User: The target is a bacterial glyoxalase superfamily protein: MTKSLPAIPILRSFDEDRTRAFYQGFLDFTVDWEHRFSPDAPLYMQISLGETKLHISEHHGDGVPGSAIFVPIVGLRAYHARITAKNYPNMRPGIVDTPWNTWLMQVTDPSGNKLNFNEYKDA

The starting binder is a nanobody, numbered sequentially along its chain: DVQLVESGGGLVQAGGSLRLSCAASGFTDIILGDYWGRQAPGKGREWVSGIMVITGTTAYASSVKGRFTISRDNAKNTLYLQMNNLKPEDTALYYCVKTAISLKSPKDLDKLDEYWGQGTQVTVSS

Folding the sequences together gives this model.
């Protein structure tokens, strides 16, 4: 029987240092592995937050700027409080009570990718 | 197990062309990227060209851009390097490298493995 596993989005990055600060420093993602063809070649890496995995690519042609991903999450309000307490410059995302009975936190990374963290309030 | 076999090398005069192939067998992992490297006598290894197999994106070292073209036949899992306008400084042992995401466990996507060929000699006479 076929069984799919969670998809891993490939997101474009235009600035490695800002991308690492955003995902690793602000959002608490961890880097699983990194790949370059040579020390000066574009970065390609896998990062994760819990069960959520992303690929980040500096290669021309990978991904489309302005991509959006939907990230289901449990404990969004605690996560929001934790990352907000870091007082990262210019990164104070709100948390919204949606008409669809969810909590929503939308962030935009340094390269224009959007992450929509969403938690249903009742299961 | 995993084998990478390069072919297509040889002796060619400056300005000539060669096409290298790297045939792969025994792979069970997801291929992240393939590349060609080279090593001239008495020098260290140098990256030449690569392709991110997952996305299809190609990249080239500045010394070969515009002269070399990397490509891949996904059905045959074979990597190619078309080398045009060859120069004596391109003389080297050319080898292919494949980087794979390990599938030793269905949940273990957190590890890369690297596989190397033995190389094929390219000699460009002036």

Advisor: All structures and outcomes here are computational predictions, not measurements, so experiments might show different effects on binding.

User: What do Tyr35→Val and Thr99→Leu do together in the binder?

Advisor: The modelled interface deteriorates. In the starting binder, Tyr35 in CDR1 rests against the target's Phe37, and Thr99 in CDR3 against its His35. The mutant has no reliable pose, and neither substitution can be blamed alone.

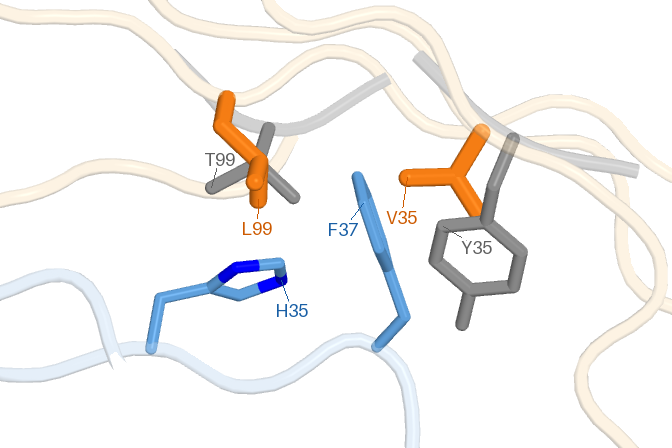
Tyr35→Val and Thr99→Leu near the target's His35 and Phe37, with old side chains gray, new ones orange and target residues blue. Each close-up shows one of several predicted models, with close polar atoms joined by dashes; a bond that most other predictions lack is treated as absent in the text.

User: And Ile51→Tyr, in CDR2?

Advisor: It is predicted to be neutral. Either side chain only grazes the target's Phe37, suggesting a peripheral position. The binder's Thr57 gains contact with the target's Gly61, but the starting design stays.

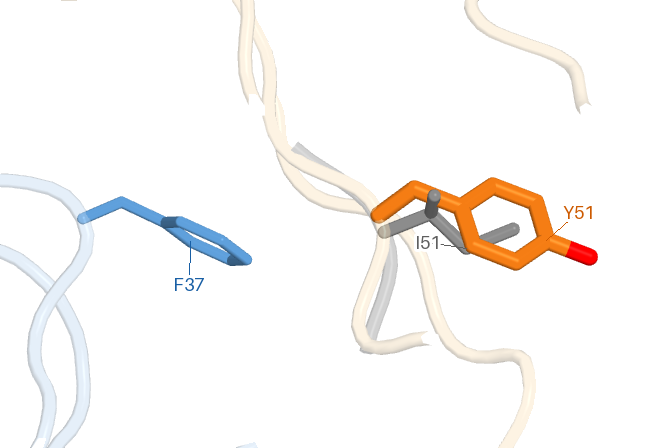
Ile51→Tyr beside the target's Phe37.

User: What about Met52→Ala next door?

Advisor: This is predicted to destabilize the complex severely. Met52 lies against the target's Phe37, Tyr44 and His59. Alanine is probably too short to fill the space among those rings, and no dependable pose emerges.

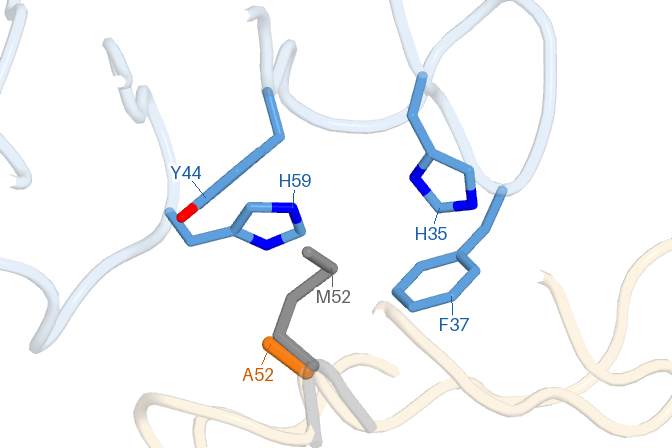
Met52→Ala laid onto the earlier pose, with the target's His35, Phe37, Tyr44 and His59.

User: How does Leu32→Thr with Thr55→Tyr fare?

Advisor: The predicted effect is strongly negative. Leu32 in CDR1 contacts the target's Trp33, His35 and Tyr44, while Thr55 in CDR2 hydrogen-bonds to its Asp62. Losing a nonpolar contact or adding bulk could each matter, but the mutant's placement is too uncertain to tell.

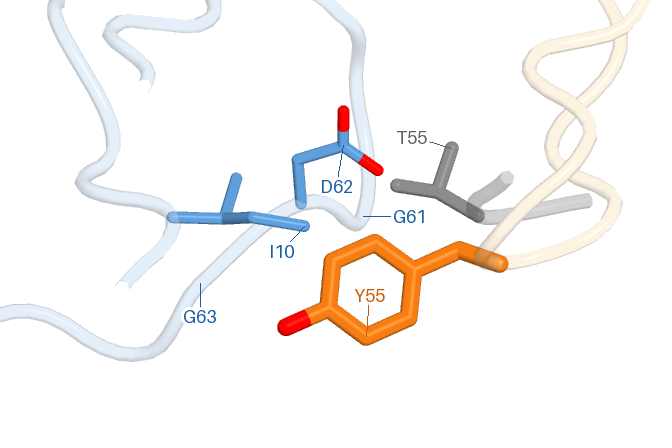
Thr55→Tyr near the target's Ile10, Gly61, Asp62 and Gly63.

User: And Leu32→Arg with Tyr35→Phe?

Advisor: The pair is computed to be highly unfavorable, again without a trustworthy pose. Arginine brings a charge to where leucine meets the target's aromatic rings, and phenylalanine removes the tyrosine hydroxyl. Their effects cannot be separated.

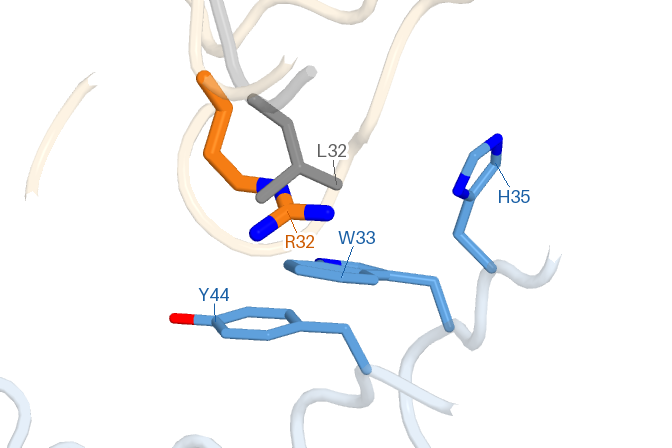
Leu32→Arg with the target's Trp33, His35 and Tyr44.

User: What happens with Gly33→Phe and Ile54→Gln?

Advisor: The modelled interface improves, making this the best design so far. The binder's Gly33 in CDR1 has no consistent contact, whereas Phe33 meets the target's Trp33, His35, Phe37 and Tyr44. Position 54 in CDR2 touches the target only lightly either way.

The binder's Leu32 gives up the target's His35 and Tyr44, and Ile101 loses its packing against the target's Trp33. A ring nestling among aromatic residues plausibly outweighs these losses, though the substitutions are only seen together.

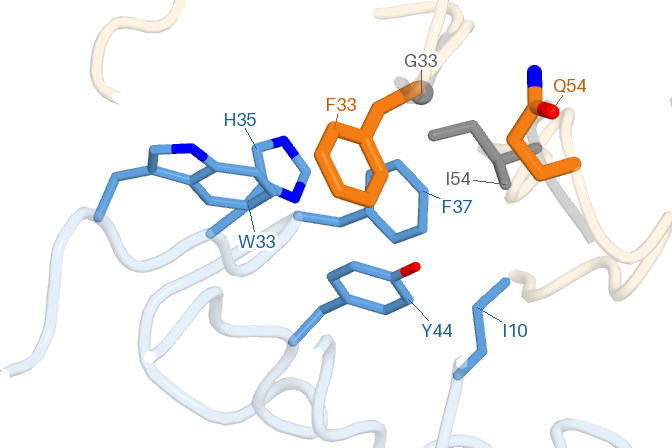
Gly33→Phe and Ile54→Gln with the target's Ile10, Trp33, His35, Phe37 and Tyr44.

User: Building on that, what does Leu112→Phe do in CDR3?

Advisor: It is predicted to be deleterious, so leucine stays. Both side chains lie against the target's Trp33, and the contacts do not explain the difference.

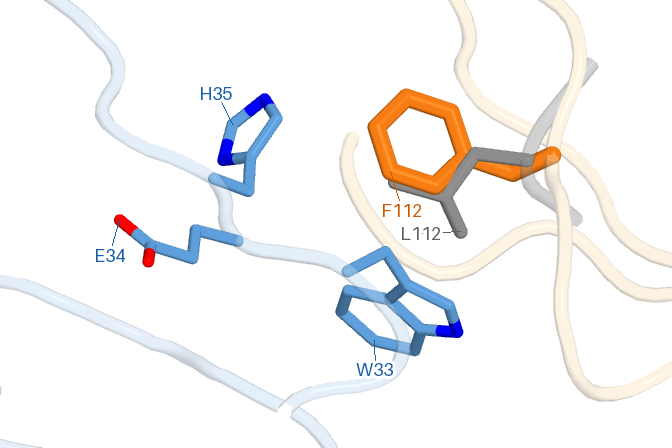
Leu112→Phe near the target's Trp33, Glu34 and His35.

User: And Pro106→Asp in the same loop?

Advisor: The modelled interface is essentially unchanged. Proline just brushes the target's Lys53, and aspartate forms no lasting contact, so its charge apparently finds no partner. Proline is retained.

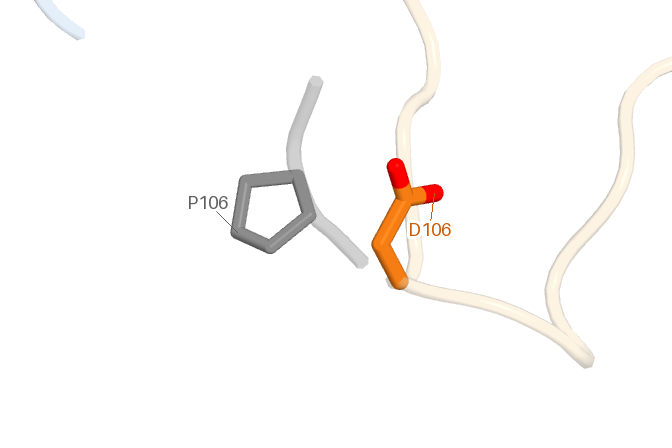
Pro106→Asp, with the old binder laid onto the new pose and no target residue close enough to draw.

User: What about Met52→Ile?

Advisor: This is predicted to stabilize the complex and is carried forward. In the best design so far, Met52 contacts the target's Phe37 and His59; isoleucine keeps both and also reaches Tyr44. Taken with the alanine mutant, this suggests the site needs nonpolar bulk and suits a branched shape.

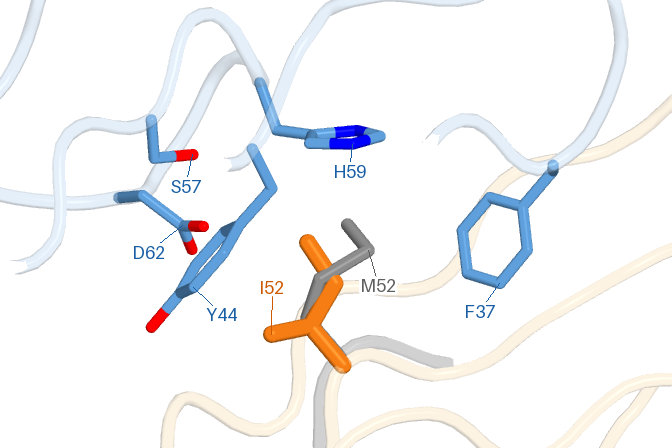
Met52→Ile among the target's Phe37, Tyr44, Ser57, His59 and Asp62.

User: How do Thr99→Lys and Ile101→Val fare in CDR3?

Advisor: Their predicted effect is positive, and both join the best design so far. Lysine keeps threonine's contact with the target's His35 and adds a hydrogen bond to it, while position 101 stays at the fringe of the target's Trp33.

Elsewhere, the binder's Tyr35 gains contact with the target's His35, and Gln54 now packs against and hydrogen-bonds to the target's Tyr44. The binder's Phe33 loses the target's Phe37. The new hydrogen bonds may explain the gain, but neither substitution is isolated.

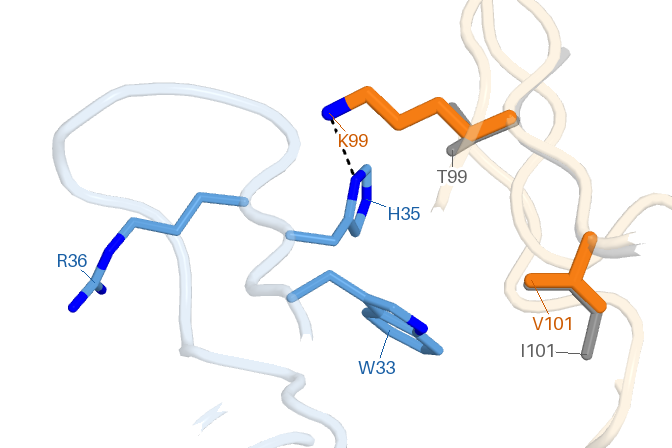
Thr99→Lys and Ile101→Val near the target's Trp33, His35 and Arg36.

User: What about Tyr35→Asp with Asp110→Ser?

Advisor: This mutant is computed to be unfavorable. The binder's position 35 keeps the target's Phe37 but loses His35. In CDR3, serine still touches the target's Asp32 but lacks aspartate's hydrogen bond to Gln46 and salt bridge with Lys53. The binder's Phe33 regains the target's Phe37, apparently too little to offset losses at two sites.

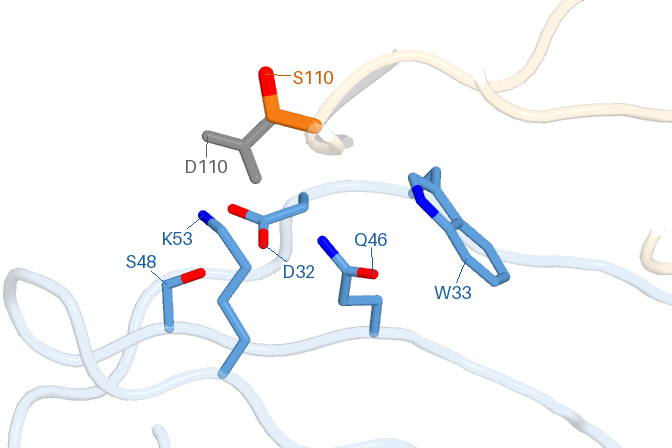
Asp110→Ser with the target's Asp32, Trp33, Gln46, Ser48 and Lys53.

User: And Asp110→Asn alone?

Advisor: The predicted effect is negligible, and aspartate stays. Asparagine hydrogen-bonds to the target's Gln46 and Lys53. It gives up the salt bridge but also removes a negative charge beside the target's Asp32, and these changes may cancel.

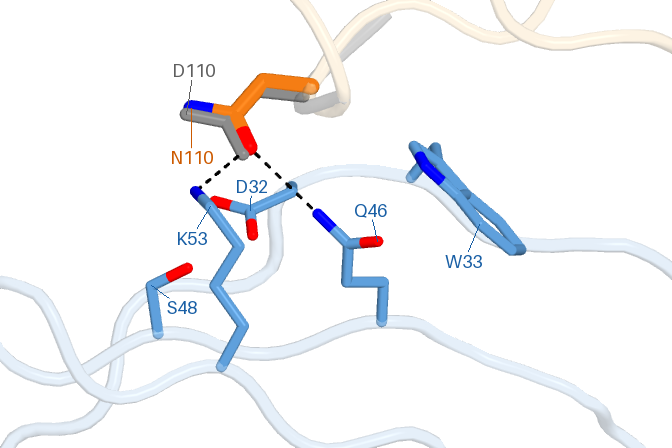
Asp110→Asn with the target's Asp32, Trp33, Gln46, Ser48 and Lys53.

User: What does Lys99→Arg do?

Advisor: It is predicted to be neutral, so lysine remains. Arginine keeps a hydrogen bond to the target's His35 and trades packing against that ring for a bond to the backbone of the target's Glu34. Either long donor seems to serve.

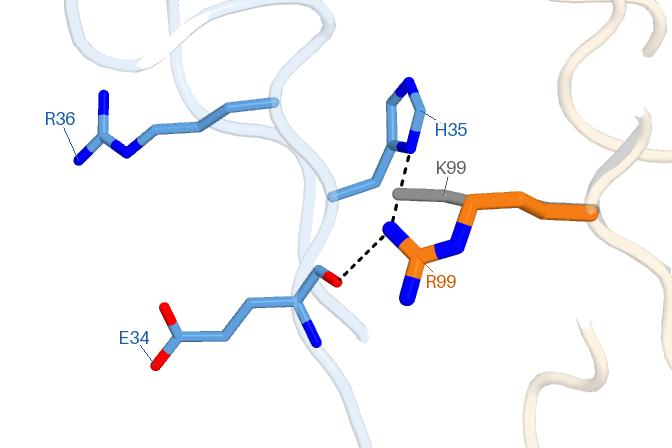
Lys99→Arg near the target's Glu34, His35 and Arg36.

User: And Tyr35→Asp with Gly50→Leu?

Advisor: The modelled interface deteriorates sharply. The binder's Asp35 hydrogen-bonds to the target's His35 and still touches Phe37. Leu50 in CDR2 reaches the target's His59, whereas glycine only skims Phe37.

The binder's framework Trp47 shifts from the target's Ser38 to Ala41 and Pro42. The target's Phe37 loses the binder's Ile52 and gains its Tyr95, and the binder's Gln54 loses its hydrogen bond to the target's Tyr44. Leucine may crowd the loop carrying Phe37, though the aspartate could also contribute.

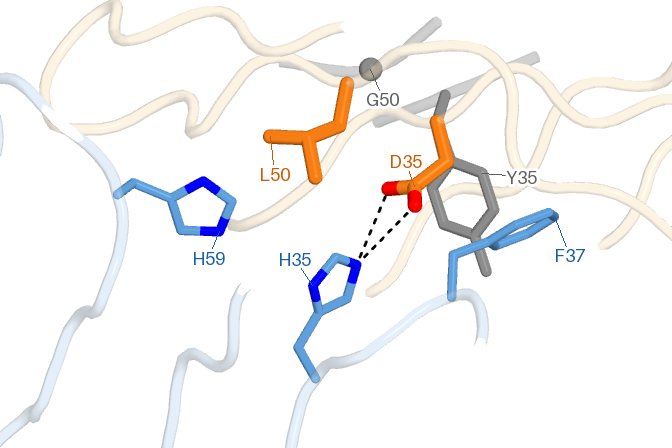
Tyr35→Asp and Gly50→Leu with the target's His35, Phe37 and His59.

User: What happens with Thr55→Trp?

Advisor: It is predicted to be strongly deleterious. Tryptophan still contacts the target's Ile10 and Asp62 but loses threonine's hydrogen bond to Asp62. The binder's neighboring Gln54 also loses its hold on the target's Tyr44. This site seems to prefer a small hydrogen-bond donor, consistent with the earlier mutant carrying tyrosine here.

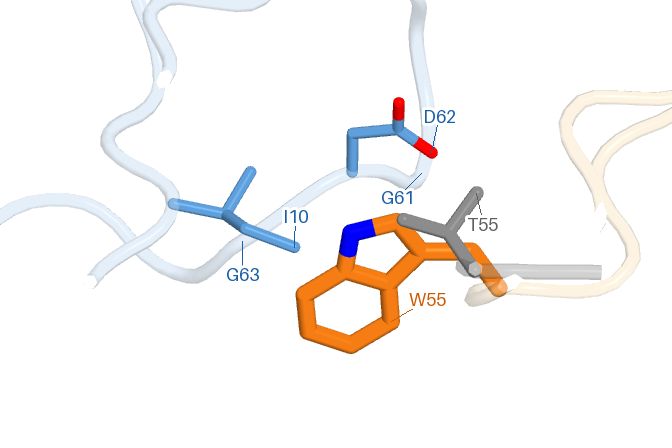
Thr55→Trp near the target's Ile10, Gly61, Asp62 and Gly63.

User: And Phe33→Leu with Leu112→Ser?

Advisor: The pair is predicted to destabilize the complex greatly. The binder's Leu33 keeps the target's His35 and gains Phe37, but loses Trp33 and Tyr44. Ser112 still touches the target's Trp33, which Lys99 now reaches too. The binder's Gln54 and Thr55 lose the target's Tyr44 and Ile10, respectively. Reduced nonpolar coverage is a plausible cause, though either substitution could be responsible.

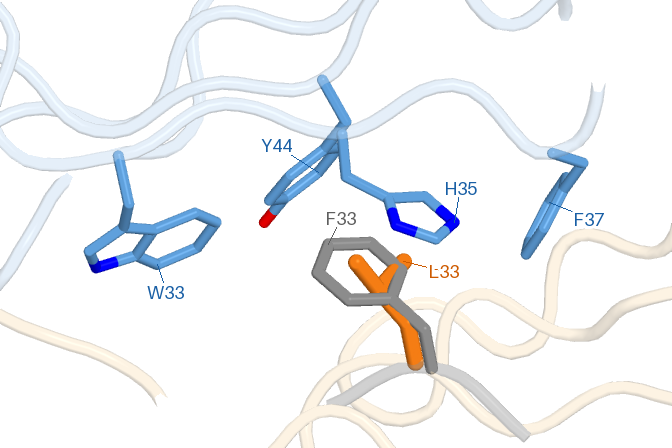
Phe33→Leu with the target's Trp33, His35, Phe37 and Tyr44.

User: Which design is best overall?

Advisor: It carries Gly33→Phe, Met52→Ile, Ile54→Gln, Thr99→Lys and Ile101→Val. Its interface is modelled with confidence and predicted to be far more favorable than the starting one.

Its sequence is: DVQLVESGGGLVQAGGSLRLSCAASGFTDIILFDYWGRQAPGKGREWVSGIIVQTGTTAYASSVKGRFTISRDNAKNTLYLQMNNLKPEDTALYYCVKKAVSLKSPKDLDKLDEYWGQGTQVTVSS

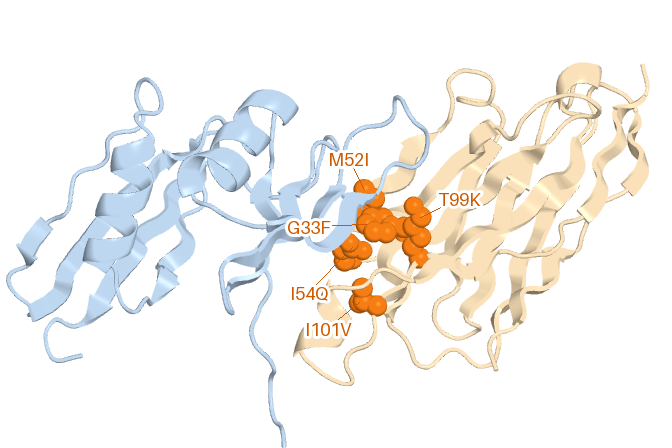
The final complex, with the target pale blue, the binder pale orange and side chains that differ from the start as orange spheres.

User: What does this target want from a binder?

Advisor: The predictions favor covering the target's Trp33, His35, Phe37 and Tyr44 with well-fitted nonpolar and aromatic side chains. The binder does this with Phe33, Tyr35, framework Trp47, branched Ile52, and leucines at 32 and 112.

Around that core, they favor hydrogen bonds: binder Lys99 or Arg99 to target His35, Gln54 to target Tyr44, Thr55 and Thr57 to target Asp62, and Asp110 or Asn110 to target Gln46 and Lys53. The backbone of the binder's Leu109 also bonds to the target's Trp33 and Gln46.

They argue against alanine at binder position 52, a large ring at 55 and phenylalanine at 112. Replacing the binder's Leu32, Phe33, Tyr35 or Gly50 also looks risky, although that evidence comes only from paired substitutions.